# Mutating a minibinder against a PaaI family thioesterase

The target, a PaaI family thioesterase from Rhodospirillales: MSADSEIPEGWAPIVTHDPFEKDVFGERGPGSEGGTITFAFYDRTEDGRRIFAFRPELRHANGLGIVHGGAIMTFFDASLGSAAWDAVERSPAVTLTLTSEFLSPARPGDLLICRPTVTRKARSVLFVRGEITIGTRLVATANSVWKVLGA

The starting binder, 67 residues long: SSFEELIGRTFRYRVRVEAYDKEGRLYEAYIRRVKRTLDRGGALPFPVRVPPDFDRLSITLTLISES

Here is the predicted structure of the unmutated complex.
Amino acid sequence: MSADSEIPEGWAPIVTHDPFEKDVFGERGPGSEGGTITFAFYDRTEDGRRIFAFRPELRHANGLGIVHGGAIMTFFDASLGSAAWDAVERSPAVTLTLTSEFLSPARPGDLLICRPTVTRKARSVLFVRGEITIGTRLVATANSVWKVLGA
Amino acid sequence: SSFEELIGRTFRYRVRVEAYDKEGRLYEAYIRRVKRTLDRGGALPFPVRVPPDFDRLSITLTLISES
Repeated sequence: MSADSEIPEGWAPIVTHDPFEKDVFGERGPGSEGGTITFAFYDRTEDGRRIFAFRPELRHANGLGIVHGGAIMTFFDASLGSAAWDAVERSPAVTLTLTSEFLSPARPGDLLICRPTVTRKARSVLFVRGEITIGTRLVATANSVWKVLGA
Repeated sequence: SSFEELIGRTFRYRVRVEAYDKEGRLYEAYIRRVKRTLDRGGALPFPVRVPPDFDRLSITLTLISES
């Protein structure tokens, strides 16, 4: 079925990357046969803040059925980056650093939620942190620094 | 500073992976370099091989240069 049927009501798709090459993670799990890898990310507003959702599929998992660290980092980059762009009114911003600590695994079918927080906005640099959860279980945390381009 | 003016630019990143055991000891660390081209989504996937048997895993993406 479509990705919309697997995401709770009230979520909307966000702009995502063009399809990636099948070898982008260096290892592919069950269900990642032959094709390119795409990501479907969604957002909604919760208590005045944008939060993000991702439901990984088999193609996002490694040979052990665990979602690739690279897929989690991609979700963080999209989520925290979107928050950074909102904070500078959608001016272009790129990742300077993104550090993630992985605390528990995610598996295909899990609904991952990322809640970004802009912790500091300097002249042309932003600091954004986030947490990814499945329900109440903490999957990963991240701290990131973003540069506003065009200076 | 139009976003469209940045599409197609190339950014080089260092990916550092660090794995720690239950005693807090760093038992595996490696660095990869990736070249990414900015597209309208902004997010940049990268290959990450997760070391086995970690208690804590840290992955750091750092911008090296842009063109």

The site centers on a target strand, where Leu96, Leu98, Ser100 and Phe102 form backbone hydrogen bonds with the binder's third strand. The binder's first helix and first strand cover a nonpolar patch of target Pro92, Val94 and Leu149, while a long binder loop reaches target Phe20, Val24 and Met73.

All structures and binding changes here are computer predictions, not laboratory measurements. Each mutant is built on and compared with the reference, the best design so far. Mutations are always in the binder, and target residues are labelled as such.

## Ser1 to Val, Tyr13 to Thr

Q: What happens with valine at the N-terminus and a smaller side chain in the first strand?

A: The mutant underperforms in silico and cannot be placed reliably on the target. Ser1 has no stable contact, whereas Tyr13 rests against target Thr95 and hydrogen-bonds to its backbone. Threonine keeps a hydroxyl but probably lacks the reach. The starting design remains the reference.

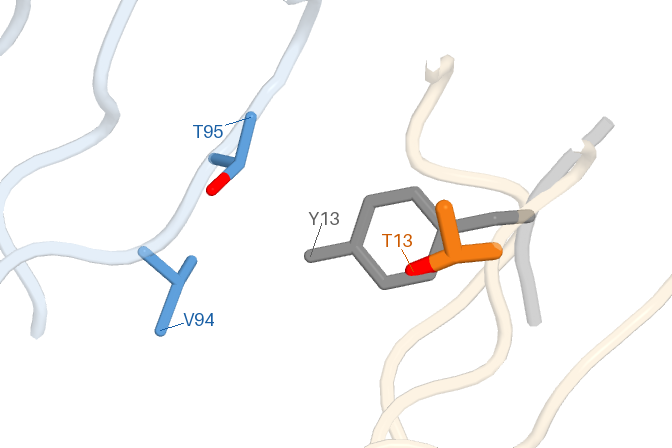
Tyr13 to Thr near target Val94 and Thr95, with the old side chain gray, the new one orange and target residues blue. Here and below, any dashes link polar atoms that lie close in one sampled model; a bond that most other predictions lack is treated as absent in the text.

## Leu6 to Tyr, Asp39 to Ser

Q: How does the binder fare with a new ring in its first helix and one less charge in its loop?

A: The calculation favors this mutant, which becomes the reference. Tyr6 keeps leucine's packing against target Pro92 and Leu149 and adds a hydrogen bond to the backbone of target Gly150. Ser39 makes no lasting contact, but removes a negative charge near target Asp18. The added bond, the relieved repulsion or both may help.

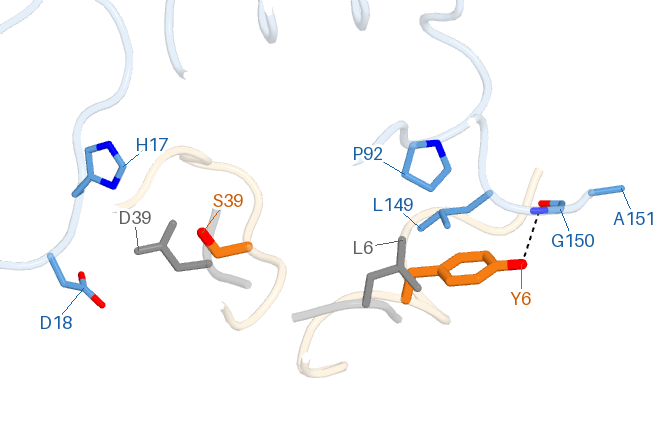
Leu6 to Tyr and Asp39 to Ser, with target Asp18, Pro92, Leu149 and Gly150.

## Val50 to Glu

Q: What does a longer, charged side chain do at this loop position?

A: It outperforms the reference in silico and is carried forward. Valine only grazes target Gly69; glutamate hydrogen-bonds to that residue's backbone and lies against target His68. The gain belongs to this mutation alone, probably because it brings a hydrogen-bond acceptor within reach of the backbone.

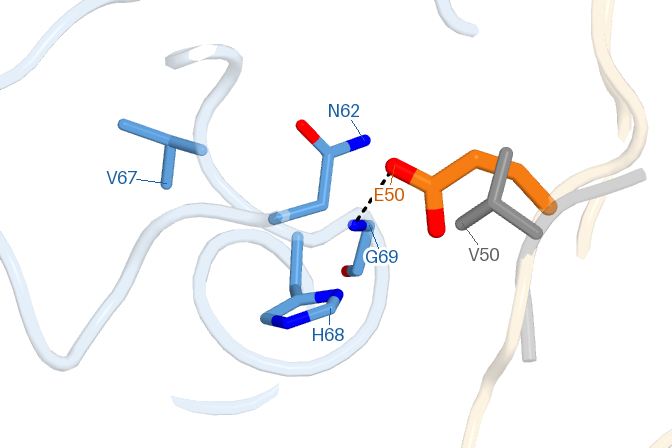
Val50 to Glu, with target His68 and Gly69.

## Leu57 to Val, Leu61 to Phe

Q: What if one third-strand leucine shrinks while another grows?

A: The pair is disfavored by the calculation. Both positions keep their backbone pairing, and Val57 still meets target Phe102. Leu61 packs against target Thr95 and Leu98, but Phe61 retains only the latter, and binder Glu50 loses its packing with target His68. The ring may fit less well than leucine.

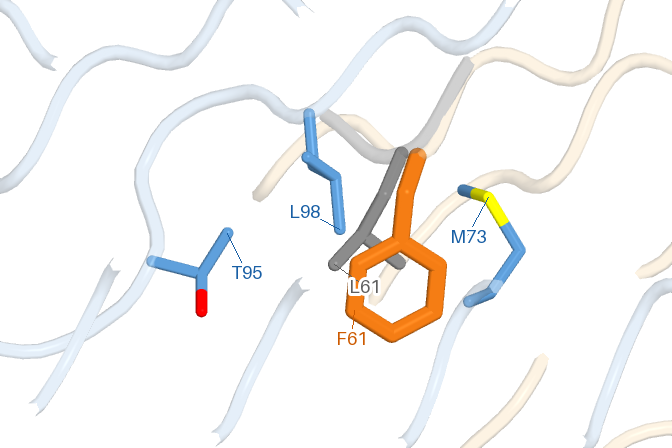
Leu61 to Phe, with target Met73, Thr95 and Leu98.

## Leu38 to Val, Asp55 to Val, Leu61 to Phe

Q: How does the same phenylalanine do alongside valines in the second and third strands?

A: This combination also underperforms in silico. Phe61 trades target Thr95 for target Met73. Val38 gives up leucine's faint contact with target Val94 and Leu149, and position 55 stays peripheral. The shared Phe61 is a suspect, though neither mutant isolates it.

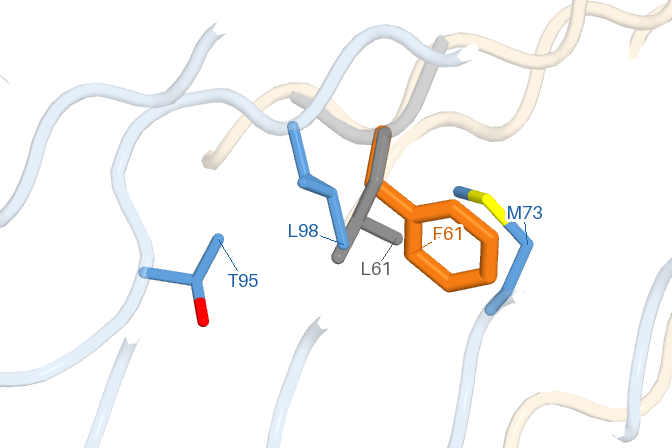
Leu61 to Phe among target Met73, Thr95 and Leu98.

## Tyr13 to Trp, Lys35 to Arg

Q: What comes of two conservative mutations in the first and second strands?

A: The calculation disfavors them. Trp13 keeps the hydrogen bond to target Thr95 but not tyrosine's packing, which suggests that ring shape matters. Position 35 has no stable contact either way, although neighboring binder Arg36 loses its salt bridge with target Asp77.

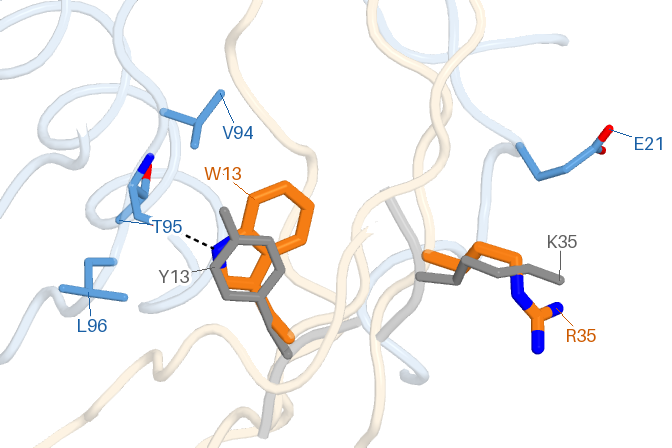
Tyr13 to Trp and Lys35 to Arg, with target Glu21, Val94, Thr95 and Leu96.

## Tyr13 to Lys, Arg56 to Met

Q: Suppose the first strand gains a positive charge and the third loses one?

A: The mutant underperforms badly in silico, with no dependable bound arrangement to inspect. Lysine lacks the ring that Tyr13 sets against target Thr95, and methionine cannot form Arg56's salt bridge with target Glu101. Either loss could contribute.

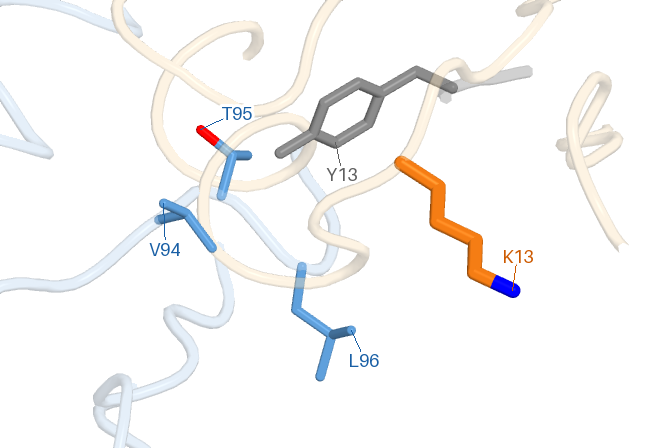
Tyr13 to Lys, laid onto the earlier design's pose, with target Val94, Thr95 and Leu96.

## Thr37 to Ile, Leu38 to Phe

Q: What is the effect of more nonpolar bulk in the second strand?

A: It is favored by the calculation, and both mutations join the reference. Leu38 merely brushes target Val94 and Leu149, while Phe38 packs against both and against target Pro92. The broad ring plausibly covers this patch more fully. Position 37 makes no stable contact before or after, though isoleucine could support the strand.

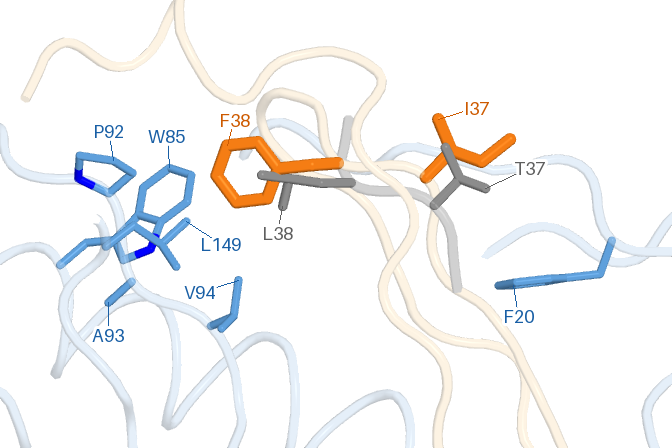
Thr37 to Ile and Leu38 to Phe, with target Pro92, Val94 and Leu149.

## Ser2 to Arg, Ala43 to Val, Pro45 to Ala

Q: How does an arginine in the first helix combine with two loop mutations?

A: Together they outperform the reference in silico, and all three are kept. Ser2 only skims target Pro92, whereas Arg2 hydrogen-bonds to target Ser91 and the backbone of target Gly150. Both loop positions leave target Phe20: Ala45 meets target Val24, while Val43 packs against target Thr16 and Thr74 and bonds through its backbone to target Asp18. The loop seems to settle differently, but the credit cannot be divided.

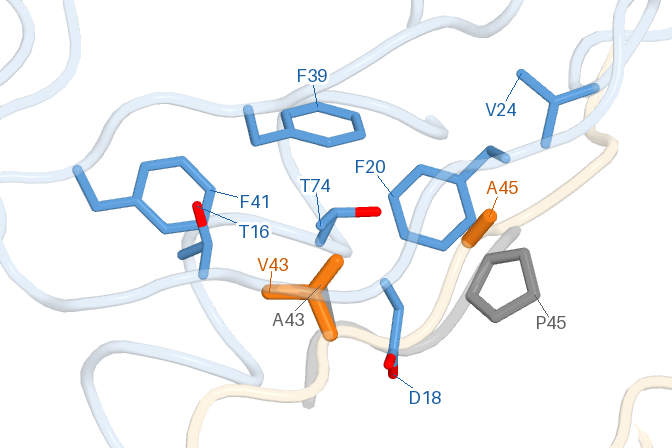
Ala43 to Val and Pro45 to Ala, with target Thr16, Asp18, Phe20, Val24 and Thr74.

## Ser58 to Tyr

Q: What changes when a third-strand hydroxyl is carried on a ring?

A: The calculation disfavors the tyrosine. It hydrogen-bonds to target Glu101, as serine does, and adds packing there. However, binder Arg56 loses its salt bridge to that glutamate, and binder Phe46 loses contact with target Asp77. The ring may crowd out an existing partner.

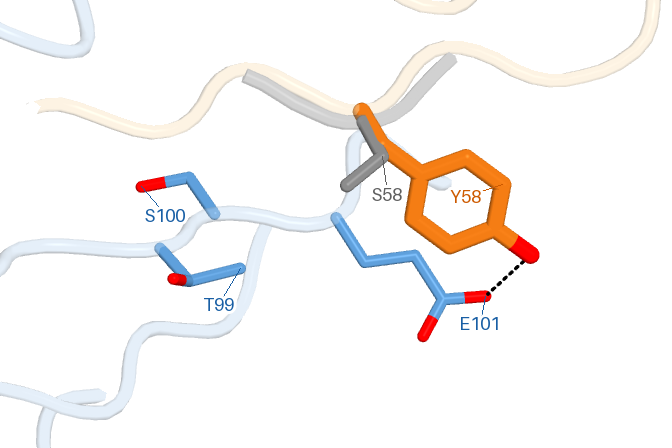
Ser58 to Tyr, with target Thr99, Ser100 and Glu101.

## Phe11 to Ile, Leu57 to Tyr

Q: What if the first strand gives up a ring and the third acquires one?

A: The result is strongly disfavored by the calculation. Phe11 spans target Val94 and Leu149, but Ile11 reaches only the valine. Tyr57 keeps leucine's contacts with target Phe102, while binder Ser58 and Arg49 lose their links to target Glu101 and Glu27, respectively. Thinner coverage of the nonpolar patch may be part of the cost.

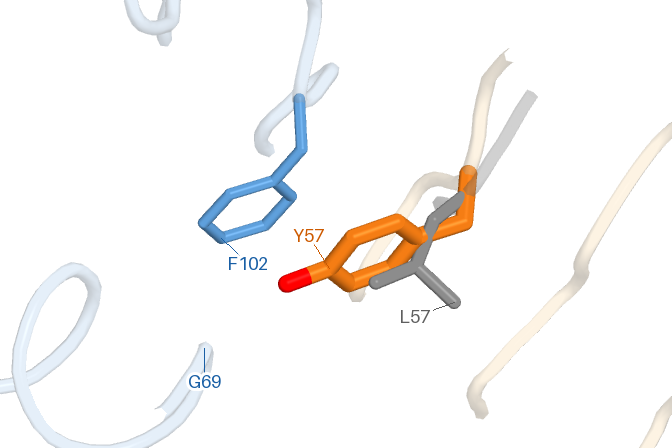
Leu57 to Tyr, with target Gly69 and Phe102.

## Ile31 to Thr, Pro47 to Ala, Glu50 to Tyr

Q: How do a second-strand threonine and two new loop side chains fare?

A: They underperform in silico despite new contacts. Tyr50 keeps glutamate's partners and adds target Ile66 and Val67. Ala47 settles against target Phe25, which proline only grazes, and position 31 stays out of the interface. Elsewhere, binder Phe46 loses target Thr74 and Asp77, and binder Arg2 loses its bond to target Gly150. Those losses may outweigh the gains.

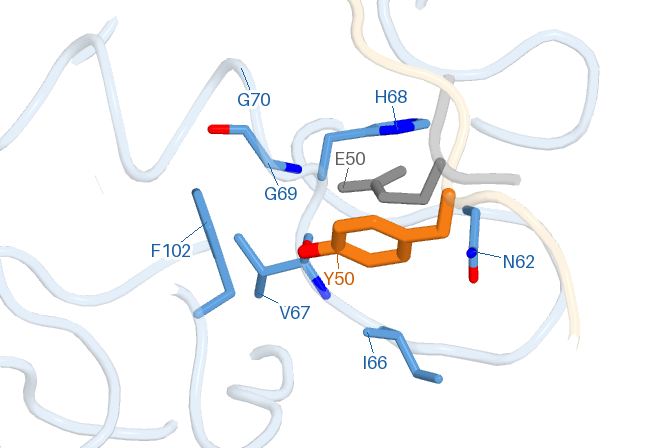
Glu50 to Tyr, with target Ile66, Val67, His68 and Gly69.

## Arg49 to Val

Q: What follows when a loop arginine becomes short and nonpolar?

A: The mutant performs about the same in silico, so the reference stands. Valine makes no stable contact in place of the salt bridge to target Glu27, and binder Arg2 loses its hydrogen bond to target Ser91. Both interactions appear dispensable, perhaps because water competes for these polar groups.

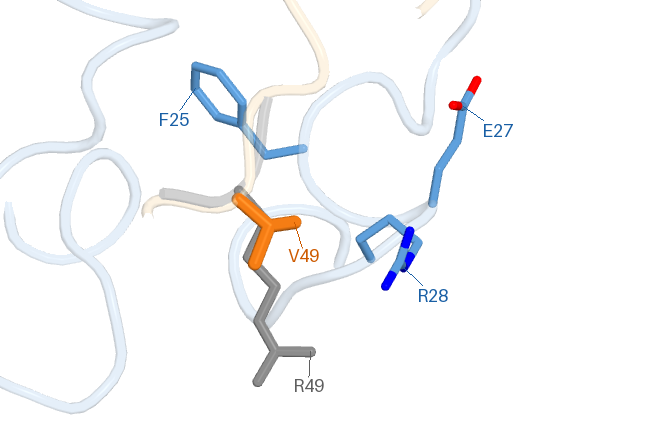
Arg49 to Val, with target Phe25, Glu27 and Arg28.

## Arg2 to Tyr, Leu63 to Asn

Q: What about a ring in the first helix and an amide in the third strand?

A: The calculation disfavors this pair. Tyr2 loses arginine's contacts with target Ser91 and Gly150. Asn63 keeps leucine's pairing and packing with target Leu96 and adds a hydrogen bond to the backbone of target Thr95. That bond may not repay the lost helix contacts or the cost of stripping water from an amide.

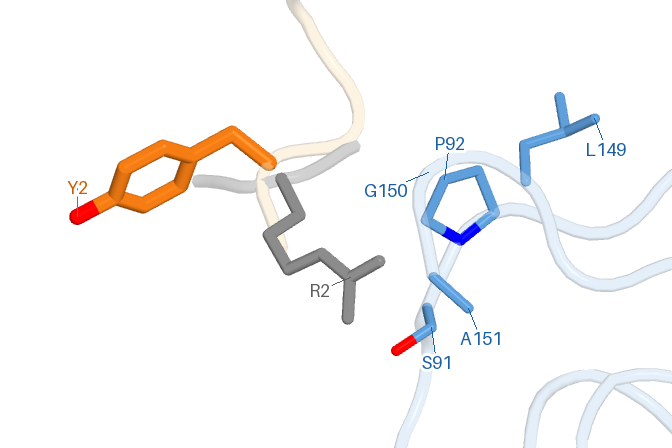
Arg2 to Tyr, with target Ser91, Pro92 and Gly150.

## Val43 to Met, Leu61 to Lys

Q: How does the interface respond to methionine in the loop and lysine in the third strand?

A: The mutant underperforms in silico. Lys61 forms a salt bridge with target Asp77 but stops packing against target Leu98, and binder Arg36 loses its own bridge to that aspartate. Met43 exchanges valine's partners for target Phe39, while binder Gly41 loses its backbone bond with target His17. The new bridge seems only to replace an old one as the loop shifts.

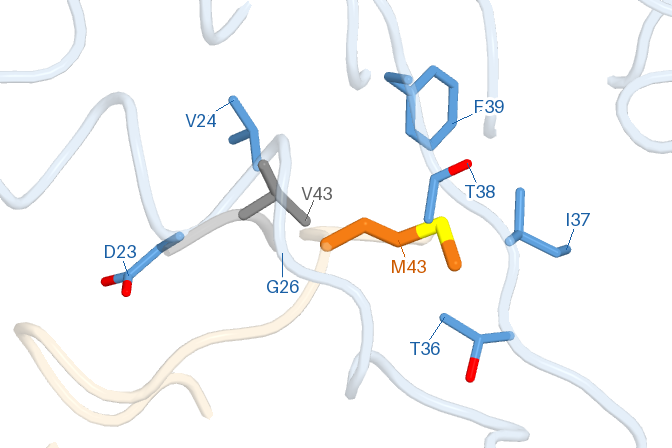
Val43 to Met, with the old binder laid onto the new pose, near target Val24, Ile37 and Phe39.

## Pro47 to Trp, Arg49 to Ile

Q: What do two bulky hydrophobic residues do in the loop?

A: They are disfavored by the calculation. Trp47 reaches target His68 in place of proline's light touch on target Val24 and Phe25. Ile49 drops the salt bridge, and binder Phe46 loses target Thr74 and Asp77. Since valine is tolerated at position 49, replacing the rigid proline is the likelier cause.

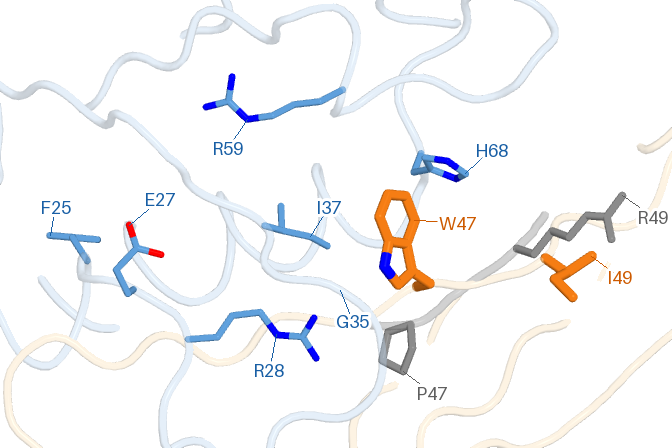
Pro47 to Trp and Arg49 to Ile, with target Phe25, Glu27 and His68.

## Pro47 to Ile, Glu50 to Ala

Q: And if the loop takes isoleucine and alanine instead?

A: This mutant underperforms in silico too. Ile47 packs more firmly against target Val24, but Ala50 loses target His68 and Gly69. Binder Phe46 again parts from target Thr74 and Asp77. That loss accompanies each Pro47 replacement, suggesting that proline helps position its neighbor.

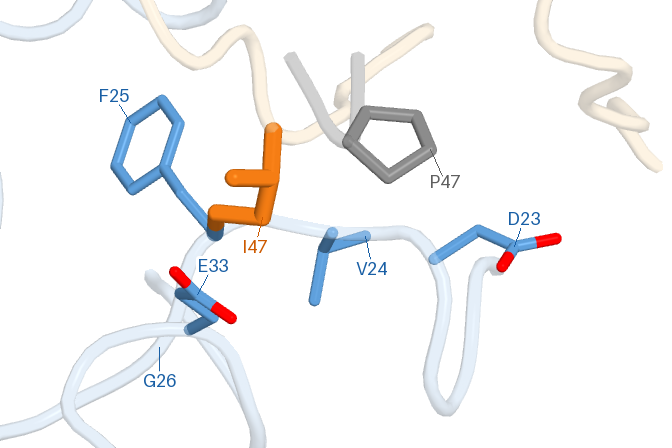
Pro47 to Ile, with target Val24 and Phe25.

## Arg40 to Glu, Leu61 to Tyr

Q: What results from a charge reversal in the loop and a tyrosine in the third strand?

A: The calculation disfavors them by a wide margin. Tyr61 keeps leucine's contacts, adds target Met73 and hydrogen-bonds to target Asp77. Yet binder Arg2, Phe38 and Gly41 each lose an interaction, while binder Phe3 gains target Arg90 and Ser91, hinting at a shifted binder. Position 40 hardly contacts target His17 in either form, though glutamate might be repelled by target Asp18.

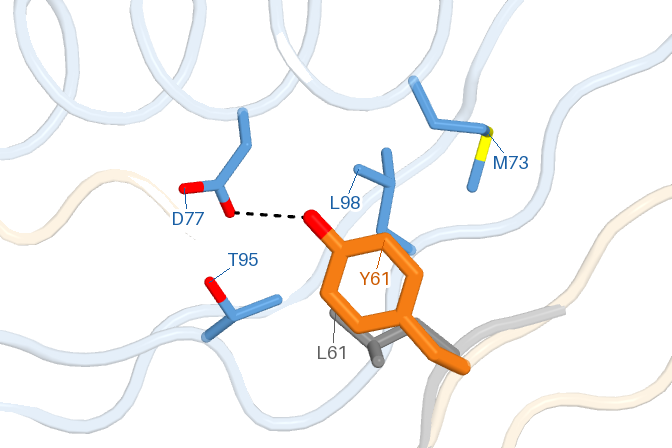
Leu61 to Tyr, with target Met73, Asp77, Thr95 and Leu98.

## Glu50 to Ala, Leu63 to Ala

Q: What happens when a loop residue and a third-strand residue are both trimmed to alanine?

A: The mutant greatly underperforms in silico. Ala50 loses the hydrogen bond to target Gly69 and only brushes target Asn62 and His68, and binder Arg2 loses its bond to target Gly150. Ala63 still pairs and packs with target Leu96, although a methyl group buries less surface than leucine. The contacts alone do not explain so large a drop.

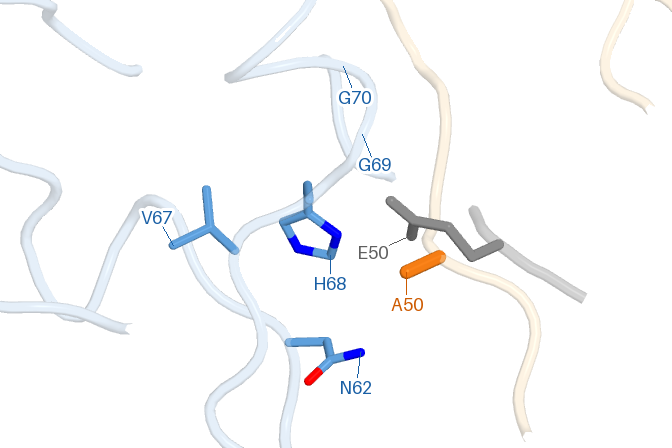
Glu50 to Ala, with target Asn62, His68 and Gly69.

## The resulting design

The best design combines Ser2 to Arg, Leu6 to Tyr, Thr37 to Ile, Leu38 to Phe, Asp39 to Ser, Ala43 to Val, Pro45 to Ala and Val50 to Glu. It far outperforms the start in silico, and its interface is predicted with confidence.

Its sequence: SRFEEYIGRTFRYRVRVEAYDKEGRLYEAYIRRVKRIFSRGGVLAFPVREPPDFDRLSITLTLISES

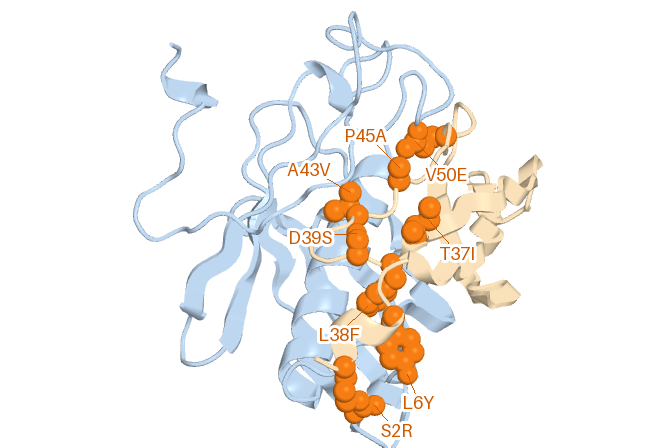
The final complex, with the target pale blue, the binder pale orange and side chains that differ from the start as orange spheres.

## What this target wants

The predictions favor a binder strand paired with target Leu96 through Phe102, carrying aliphatic side chains at Leu57, Ile59, Leu61 and Leu63 and a small Ser58 near Arg56. They also favor aromatic cover from binder Tyr6, Phe11 and Phe38 over target Pro92, Val94 and Leu149, with Tyr13 against target Thr95 and Arg2 reaching target Gly150.

In the binder loop, the preferred combination is a neutral Ser39, compact Val43 and Ala45, and Phe46 against the target helix, followed by Pro47. Glu50, bonded to the backbone of target Gly69, is the only gain traced to a single mutation, while Arg49 appears optional.

The calculations argue against tyrosine at binder position 58 and, on evidence from combined mutations, against rings or lysine at 61, small or polar residues at 63, and replacing Phe11, Tyr13 or Pro47. A new contact tends to be disfavored when it costs established ones elsewhere.